Interviewer: The target is a bacterial toxin 24 domain-containing protein from Gammaproteobacteria, with this sequence: MYRADNQGNITSYAVYDSKGMIVKRVDVTGAAHANVSTPHVIEYGRNRLPDGTIRVQSPSTKLAPRPAKSDEIP

The starting antibody Fv, numbered sequentially along its heavy (HC) and light (LC) chains, is: VH: EVQLVQSGAEVKKPGSSVKVSCKASGGTSSSYLVSWVRQAPGQGLEWMGVILSTNGNTNYAQKFQGRVTITADESTSTAYMELSSLRSEDTAVYYCARIDLKGDFKWSWGQGTLVTVSS VL: NFMLTQPHSVSESPGKTVTISCTRSSGSIFLHPLQWYQQRPGSAPTTVIYEDMRRPSGVPDRFSGSIDSSSNSASLTISGLKTEDEADYYCQSFVFKLAIMVFGGGTKLTVL

This is the structural model for those sequences.
Amino acid sequence: MYRADNQGNITSYAVYDSKGMIVKRVDVTGAAHANVSTPHVIEYGRNRLPDGTIRVQSPSTKLAPRPAKSDEIP
Amino acid sequence: EVQLVQSGAEVKKPGSSVKVSCKASGGTSSSYLVSWVRQAPGQGLEWMGVILSTNGNTNYAQKFQGRVTITADESTSTAYMELSSLRSEDTAVYYCARIDLKGDFKWSWGQGTLVTVSS
Amino acid sequence: NFMLTQPHSVSESPGKTVTISCTRSSGSIFLHPLQWYQQRPGSAPTTVIYEDMRRPSGVPDRFSGSIDSSSNSASLTISGLKTEDEADYYCQSFVFKLAIMVFGGGTKLTVL
Repeated sequence: MYRADNQGNITSYAVYDSKGMIVKRVDVTGAAHANVSTPHVIEYGRNRLPDGTIRVQSPSTKLAPRPAKSDEIP
Repeated sequence: EVQLVQSGAEVKKPGSSVKVSCKASGGTSSSYLVSWVRQAPGQGLEWMGVILSTNGNTNYAQKFQGRVTITADESTSTAYMELSSLRSEDTAVYYCARIDLKGDFKWSWGQGTLVTVSS
Repeated sequence: NFMLTQPHSVSESPGKTVTISCTRSSGSIFLHPLQWYQQRPGSAPTTVIYEDMRRPSGVPDRFSGSIDSSSNSASLTISGLKTEDEADYYCQSFVFKLAIMVFGGGTKLTVL
């Protein structure tokens, strides 16, 4: 999923795995989160349940997002 | 969903110009891109250029630079593509496509306009 | 600039599954939203996949899109093939920073 501003610049996007589960969100512009300026990345964890089912979990509030790598910026 | 209705088919002589219109209805965004794409008989889709609604800025494919002009009239929700110095190889179906920057990132397409260039 | 390369044609029998590839020549394919269009003869293109893997309403779920970062390619997969799926299919990318649109060369799908 992609978002843009009124000048046509990509402001954020999400990456999904082959099962449609979110892997990460890249915020290209916007406010800092946990003192990490944009562009930054929010990564989503996985839980494996006893039946083998995998669920996406929200990032821990104790973990800061990370700065985006140059190959993650559109 | 935005609906795009294009002007009717045209027959043109070599060396003349054509101007195709693309009228939008149902759009809720003032921030959008309109792209123009053509398809010659039996050929693939060929991008011509794009306009951004908010500032009128354009970018044209190198092949058409100097011959194509893309404009938009916000008051009528209509975009235009003008192609000058027409040649027989410009015979094609011309499409407009629009994407709203604040909606789904899905391009909506017009029905196409056949432009035939013959002597 | 970059190219999107598709096979010229693919064919498969009704009820089977086909995959159409779209390989980007330079730059990362996943950084830019990728679309798939279906075009029947005499008709405008219609969207079957947008934003890499999303289906518009009215497009059956037997159409799916995916991105493979390791091969720098996108795939359109059509399962349960029907004769009505016989059409040309185009992938398309738009680079917002540069305001450029690129199409693949198109793939003719034949359902035999």

Designer: All structures and outcomes here are computed predictions about the binding interface, not measurements.

Interviewer: The first step is LC E51Y. Where does it stand relative to the starting design?

Designer: Behind it in predicted binding, so the start remains the incumbent. The edit replaces an acidic side chain in CDR-L2 with a large, neutral aromatic one. Neither design is placed reliably on the target, so no contact explains the loss.

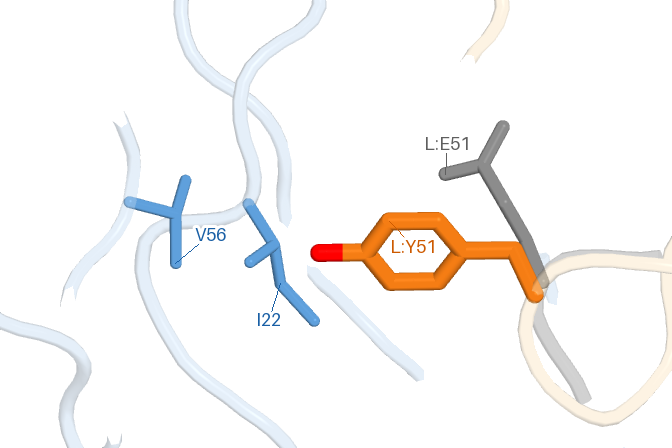
LC E51Y near target I22 and V56, with the old binder laid onto the new pose, the old side chain gray, the new one orange and target residues blue. Each close-up shows one of several predicted models, with close polar atoms joined by dashes; a bond that most other predictions lack is treated as absent in the text.

Interviewer: What happens to binding with LC E51D?

Designer: Predicted binding probably deteriorates, and E51 stays. Aspartate keeps the negative charge but is one methylene shorter. That may mean charge alone is not enough here, though both poses are uncertain.

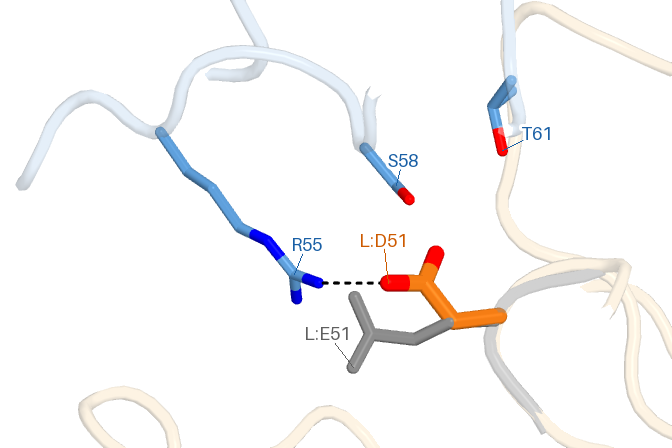
LC E51D near target R55, S58 and T61, with the old binder laid onto the new pose.

Interviewer: Does HC N55M reduce binding?

Designer: Yes, it is predicted to. A small polar amide in CDR-H2 becomes a longer, hydrophobic side chain. Without a dependable pose, I cannot tell whether that matters to the target or to the loop itself.

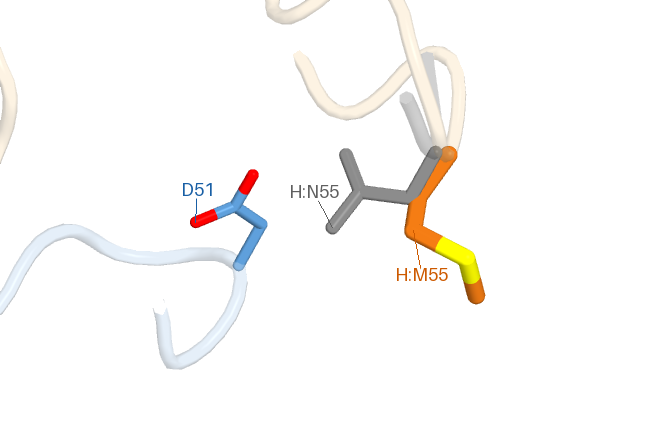
HC N55M near target D51, with the old binder laid onto the new pose.

Interviewer: Does LC E51I lose or gain affinity relative to the incumbent?

Designer: It loses predicted affinity. Isoleucine is branched and has no side-chain hydrogen bonding. The binding geometry remains unresolved, but alongside tyrosine and aspartate, this suggests that glutamate's combination of reach and polarity suits the position.

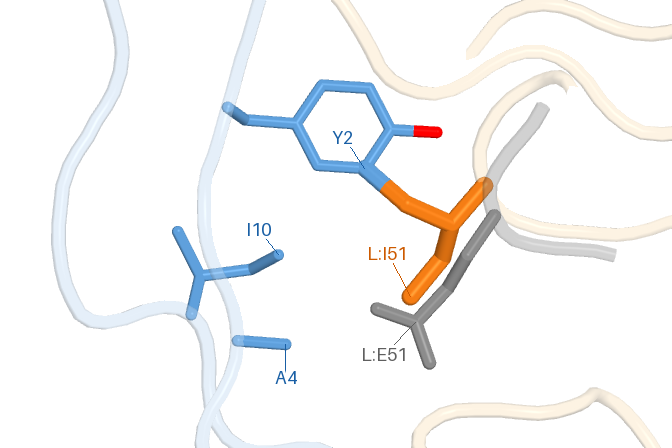
LC E51I near target Y2, A4 and I10, with the old binder laid onto the new pose.

Interviewer: Suppose HC K102S were present. Would this be a poorer binder?

Designer: Yes, a poorer one by prediction. Serine removes both length and positive charge from this CDR-H3 position. Neither pose is firm enough to show which matters.

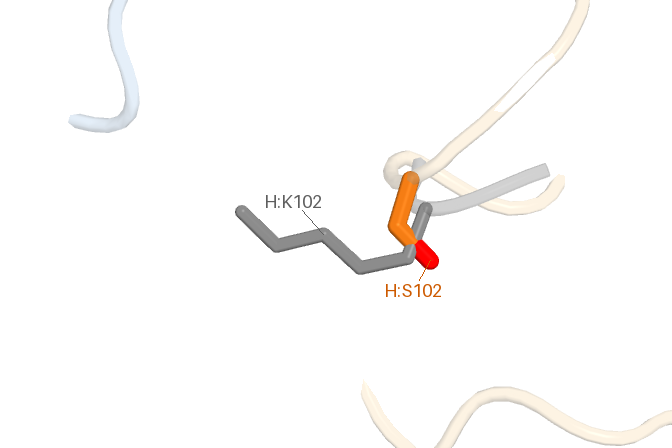
HC K102S, with the old binder laid onto the new pose and no target residue close enough to draw.

Interviewer: Where does LC M53R stand against the incumbent?

Designer: Behind it in computed binding. A flexible hydrophobic residue in CDR-L2 becomes a charged one. Arginine is costly to bury without a partner, but the uncertain structures cannot establish that as the cause.

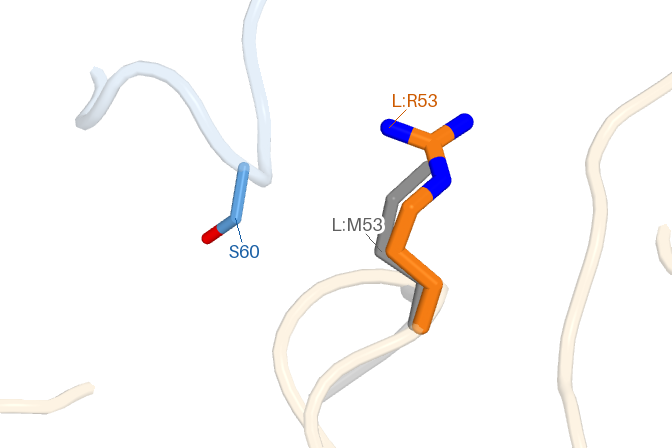
LC M53R near target S60, with the old binder laid onto the new pose.

Interviewer: What happens when the binder carries LC F30H?

Designer: Modelled binding deteriorates. Histidine keeps a ring in CDR-L1, but a smaller, more polar one. The position may prefer a hydrophobic face, although there are no trustworthy contacts to compare.

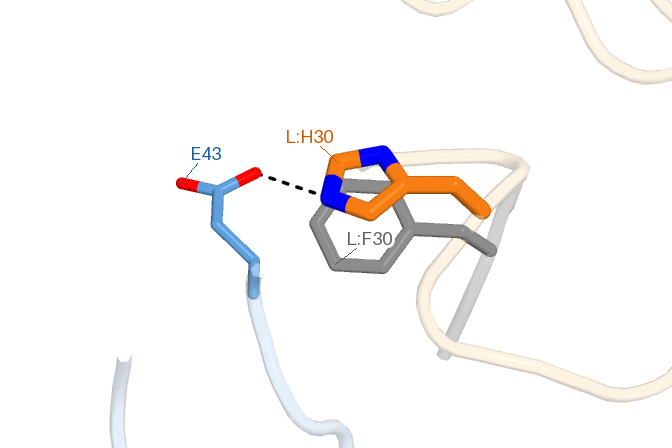
LC F30H near target E43, with the old binder laid onto the new pose.

Interviewer: Does LC F96V reduce binding?

Designer: Yes, it reduces predicted binding. Valine keeps this CDR-L3 position hydrophobic while giving up the ring's reach and area. Size may therefore matter, but neither design settles convincingly on the target.

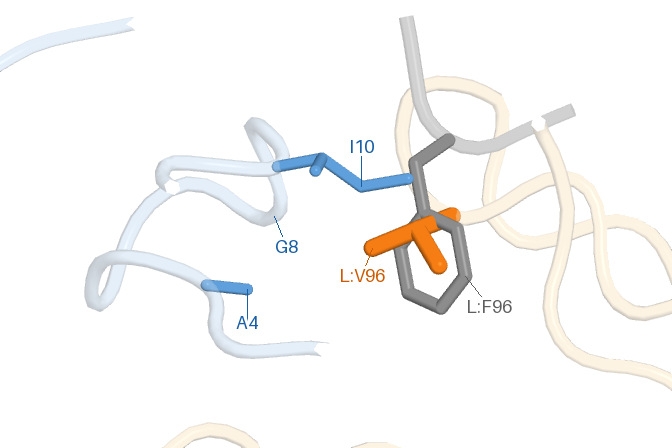
LC F96V near target A4, G8 and I10.

Interviewer: Does HC F105D lose or gain affinity?

Designer: It loses computed affinity. An aromatic side chain in CDR-H3 becomes a short, charged one that favors water. Losing hydrophobic surface is a plausible cause, with no reliable pose to confirm it.

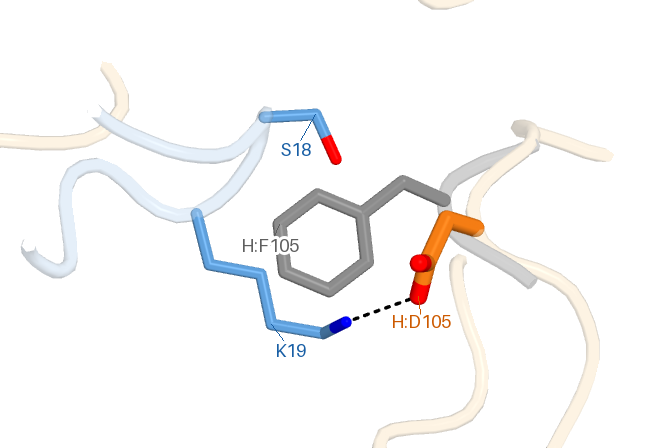
HC F105D near target S18 and K19, with the old binder laid onto the new pose.

Interviewer: Suppose HC L101K were present. Would binding be poorer?

Designer: Yes, it is expected to be, and the start is still the incumbent. Lysine trades leucine's branched, nonpolar end for a longer chain with a charged tip. This part of CDR-H3 may need leucine's shape, though its partners are unclear in both models.

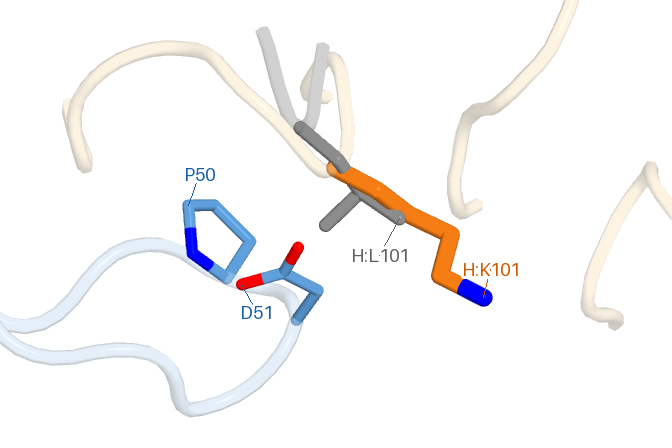
HC L101K near target P50 and D51, with the old binder laid onto the new pose.

Interviewer: Where does LC A99K stand against the incumbent?

Designer: Far ahead in predicted binding, and it becomes the incumbent. With alanine at this CDR-L3 position, the binder has no dependable placement. With lysine it has one, in which LC K99 hydrogen-bonds to the backbone of target Q7 and rests against target G8.

Lysine is long enough to offer a donor to backbone that alanine's methyl cannot reach, and glycine leaves the target's main chain easy to approach. I infer that this helps anchor the binder on that target loop.

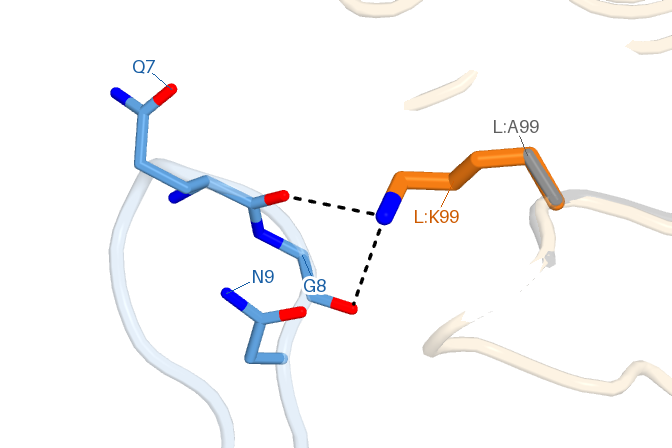
LC A99K near target Q7, G8 and N9.

Interviewer: What happens when that design also carries HC L101G?

Designer: Predicted binding deteriorates sharply, so leucine stays. In the incumbent, HC L101 lies against target N6 and G8, on the loop that LC K99 holds. With glycine, the pose becomes uncertain. Removing the side chain takes away packing surface and may loosen CDR-H3. Since lysine also fares worse here, leucine's nonpolar shape seems important.

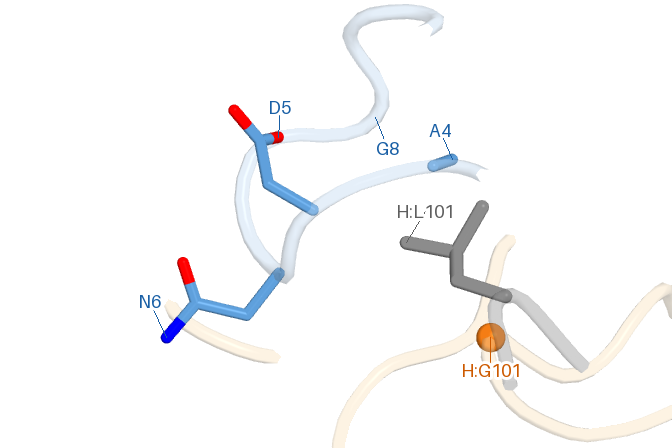
HC L101G near target A4, D5, N6 and G8, with the variant laid onto the earlier design's pose.

Interviewer: Does LC L31V reduce binding?

Designer: No, it increases predicted binding, and the edit is carried forward. In CDR-L1, leucine touches target Y13, E72, I73 and P74. Valine keeps all but I73. Elsewhere, LC S28 gains a hydrogen bond to the backbone of target D71, LC F30 meets target E72, and LC D52 meets target Y2. Meanwhile, HC F105 loses contact with target I10, and LC K99 with target G8.

The shorter side chain may let the light chain sit closer to the target's C-terminal end while still presenting a hydrophobic surface to the tyrosine and proline rings.

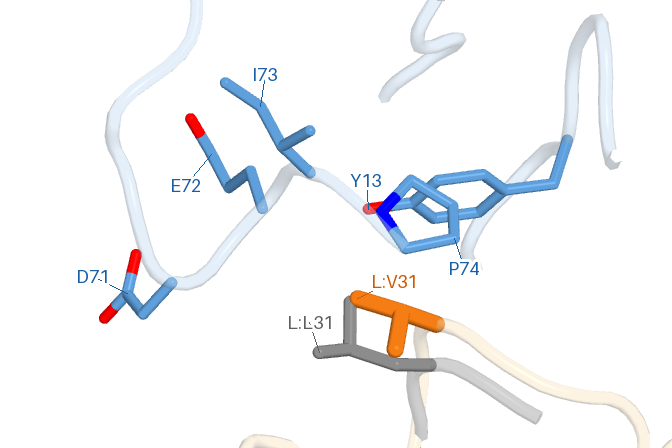
LC L31V near target Y13, D71, E72, I73 and P74.

Interviewer: Does LC P33A lose or gain affinity?

Designer: It loses modelled affinity, so proline stays. Either residue contacts target Y2, so the local contact does not explain the difference. Farther away, LC K99 loses its hydrogen bond to the backbone of target Q7, and HC F105 exchanges contact with target R3 for I10. Proline restricts the backbone, and may hold CDR-L1 in a shape that supports the wider fit.

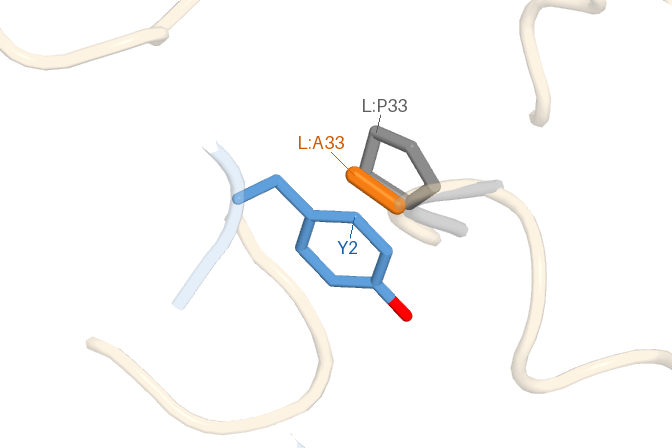
LC P33A beside target Y2.

Interviewer: Suppose LC S28K were present. Would this be a poorer binder?

Designer: No, it is predicted to be about as good, and the incumbent keeps serine. Serine hydrogen-bonds to the backbone of target D71, in a helical stretch, whereas lysine just leans against that residue. No salt bridge appears despite the opposite charges. LC F30 gains contact with target K24, while LC V31 loses target Y13. These changes may roughly cancel.

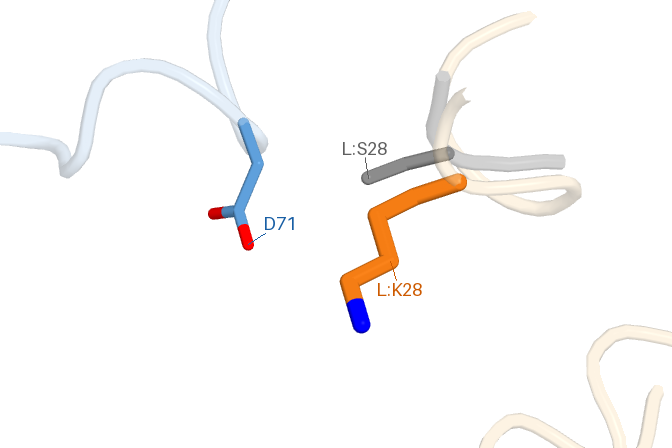
LC S28K beside target D71.

Interviewer: Where does HC F105L stand against the incumbent?

Designer: Ahead in predicted binding, and the edit is kept. Phenylalanine lies along the target strand at Y2, R3 and A4, and leucine retains Y2 and A4. LC K99 regains its packing against target G8 and adds a hydrogen bond to that backbone. In exchange, HC T54 stops packing against target N6, and HC K102 loses a hydrogen bond to the backbone of target A4.

Given the loss with aspartate, I infer that the position favors a hydrophobic residue, with the smaller leucine letting the neighboring loops settle differently.

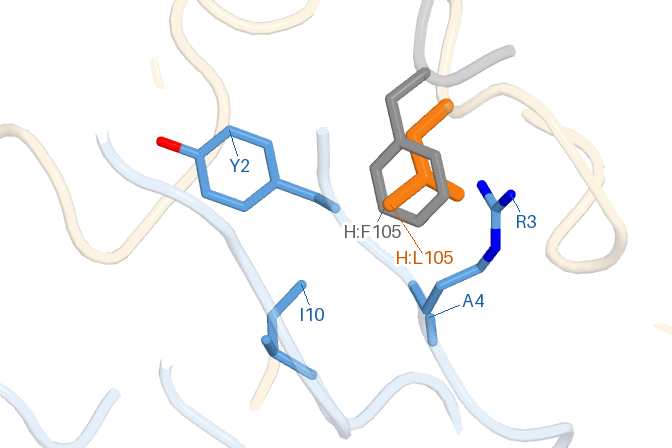
HC F105L near target Y2, R3, A4 and I10.

Interviewer: Which design is best overall?

Designer: The one carrying LC A99K/L31V and HC F105L. Its predicted binding is far better than the start's, and its interface is modelled with confidence. Its sequence is: VH: EVQLVQSGAEVKKPGSSVKVSCKASGGTSSSYLVSWVRQAPGQGLEWMGVILSTNGNTNYAQKFQGRVTITADESTSTAYMELSSLRSEDTAVYYCARIDLKGDLKWSWGQGTLVTVSS VL: NFMLTQPHSVSESPGKTVTISCTRSSGSIFVHPLQWYQQRPGSAPTTVIYEDMRRPSGVPDRFSGSIDSSSNSASLTISGLKTEDEADYYCQSFVFKLKIMVFGGGTKLTVL

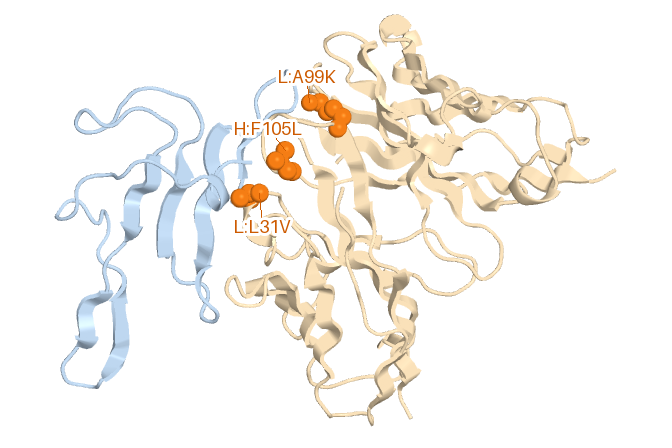
The whole final complex, with the target pale blue, the binder pale orange and the side chains that differ from the start as orange spheres.

Interviewer: What does this target want from a binder?

Designer: The predictions favor hydrogen bonds to its backbone, surrounded by well-fitted hydrophobic side chains. On the target's N6 to I10 loop, they favor a long donor at LC 99, where lysine bonds to the backbone of Q7 and G8. HC T54 bonds to the backbone of target N6, while leucine at HC 101 and an aromatic ring at LC 96 flank target G8.

Target Y2 is another focus. LC E51 hydrogen-bonds to its backbone, LC D52 and the backbone of LC F30 also bond to that residue, and LC P33 and HC L105 press against it. Nearby, LC M53 touches target Y16. Around target Y13 and the C-terminal end, the predictions favor phenylalanine at LC 30 and compact valine at LC 31, while LC 28 accepts serine or lysine.

They disfavor the charged replacements tried at HC 101, HC 105 and LC 53, and the substitutions tried for LC E51, LC P33, HC N55 and HC K102. Many of those comparisons lack a reliable pose, so their causes remain tentative. Trimming is favored at LC 31 and HC 105, where most of the packing survives, but cutting LC F96 down to valine or HC L101 to glycine is predicted to cost binding.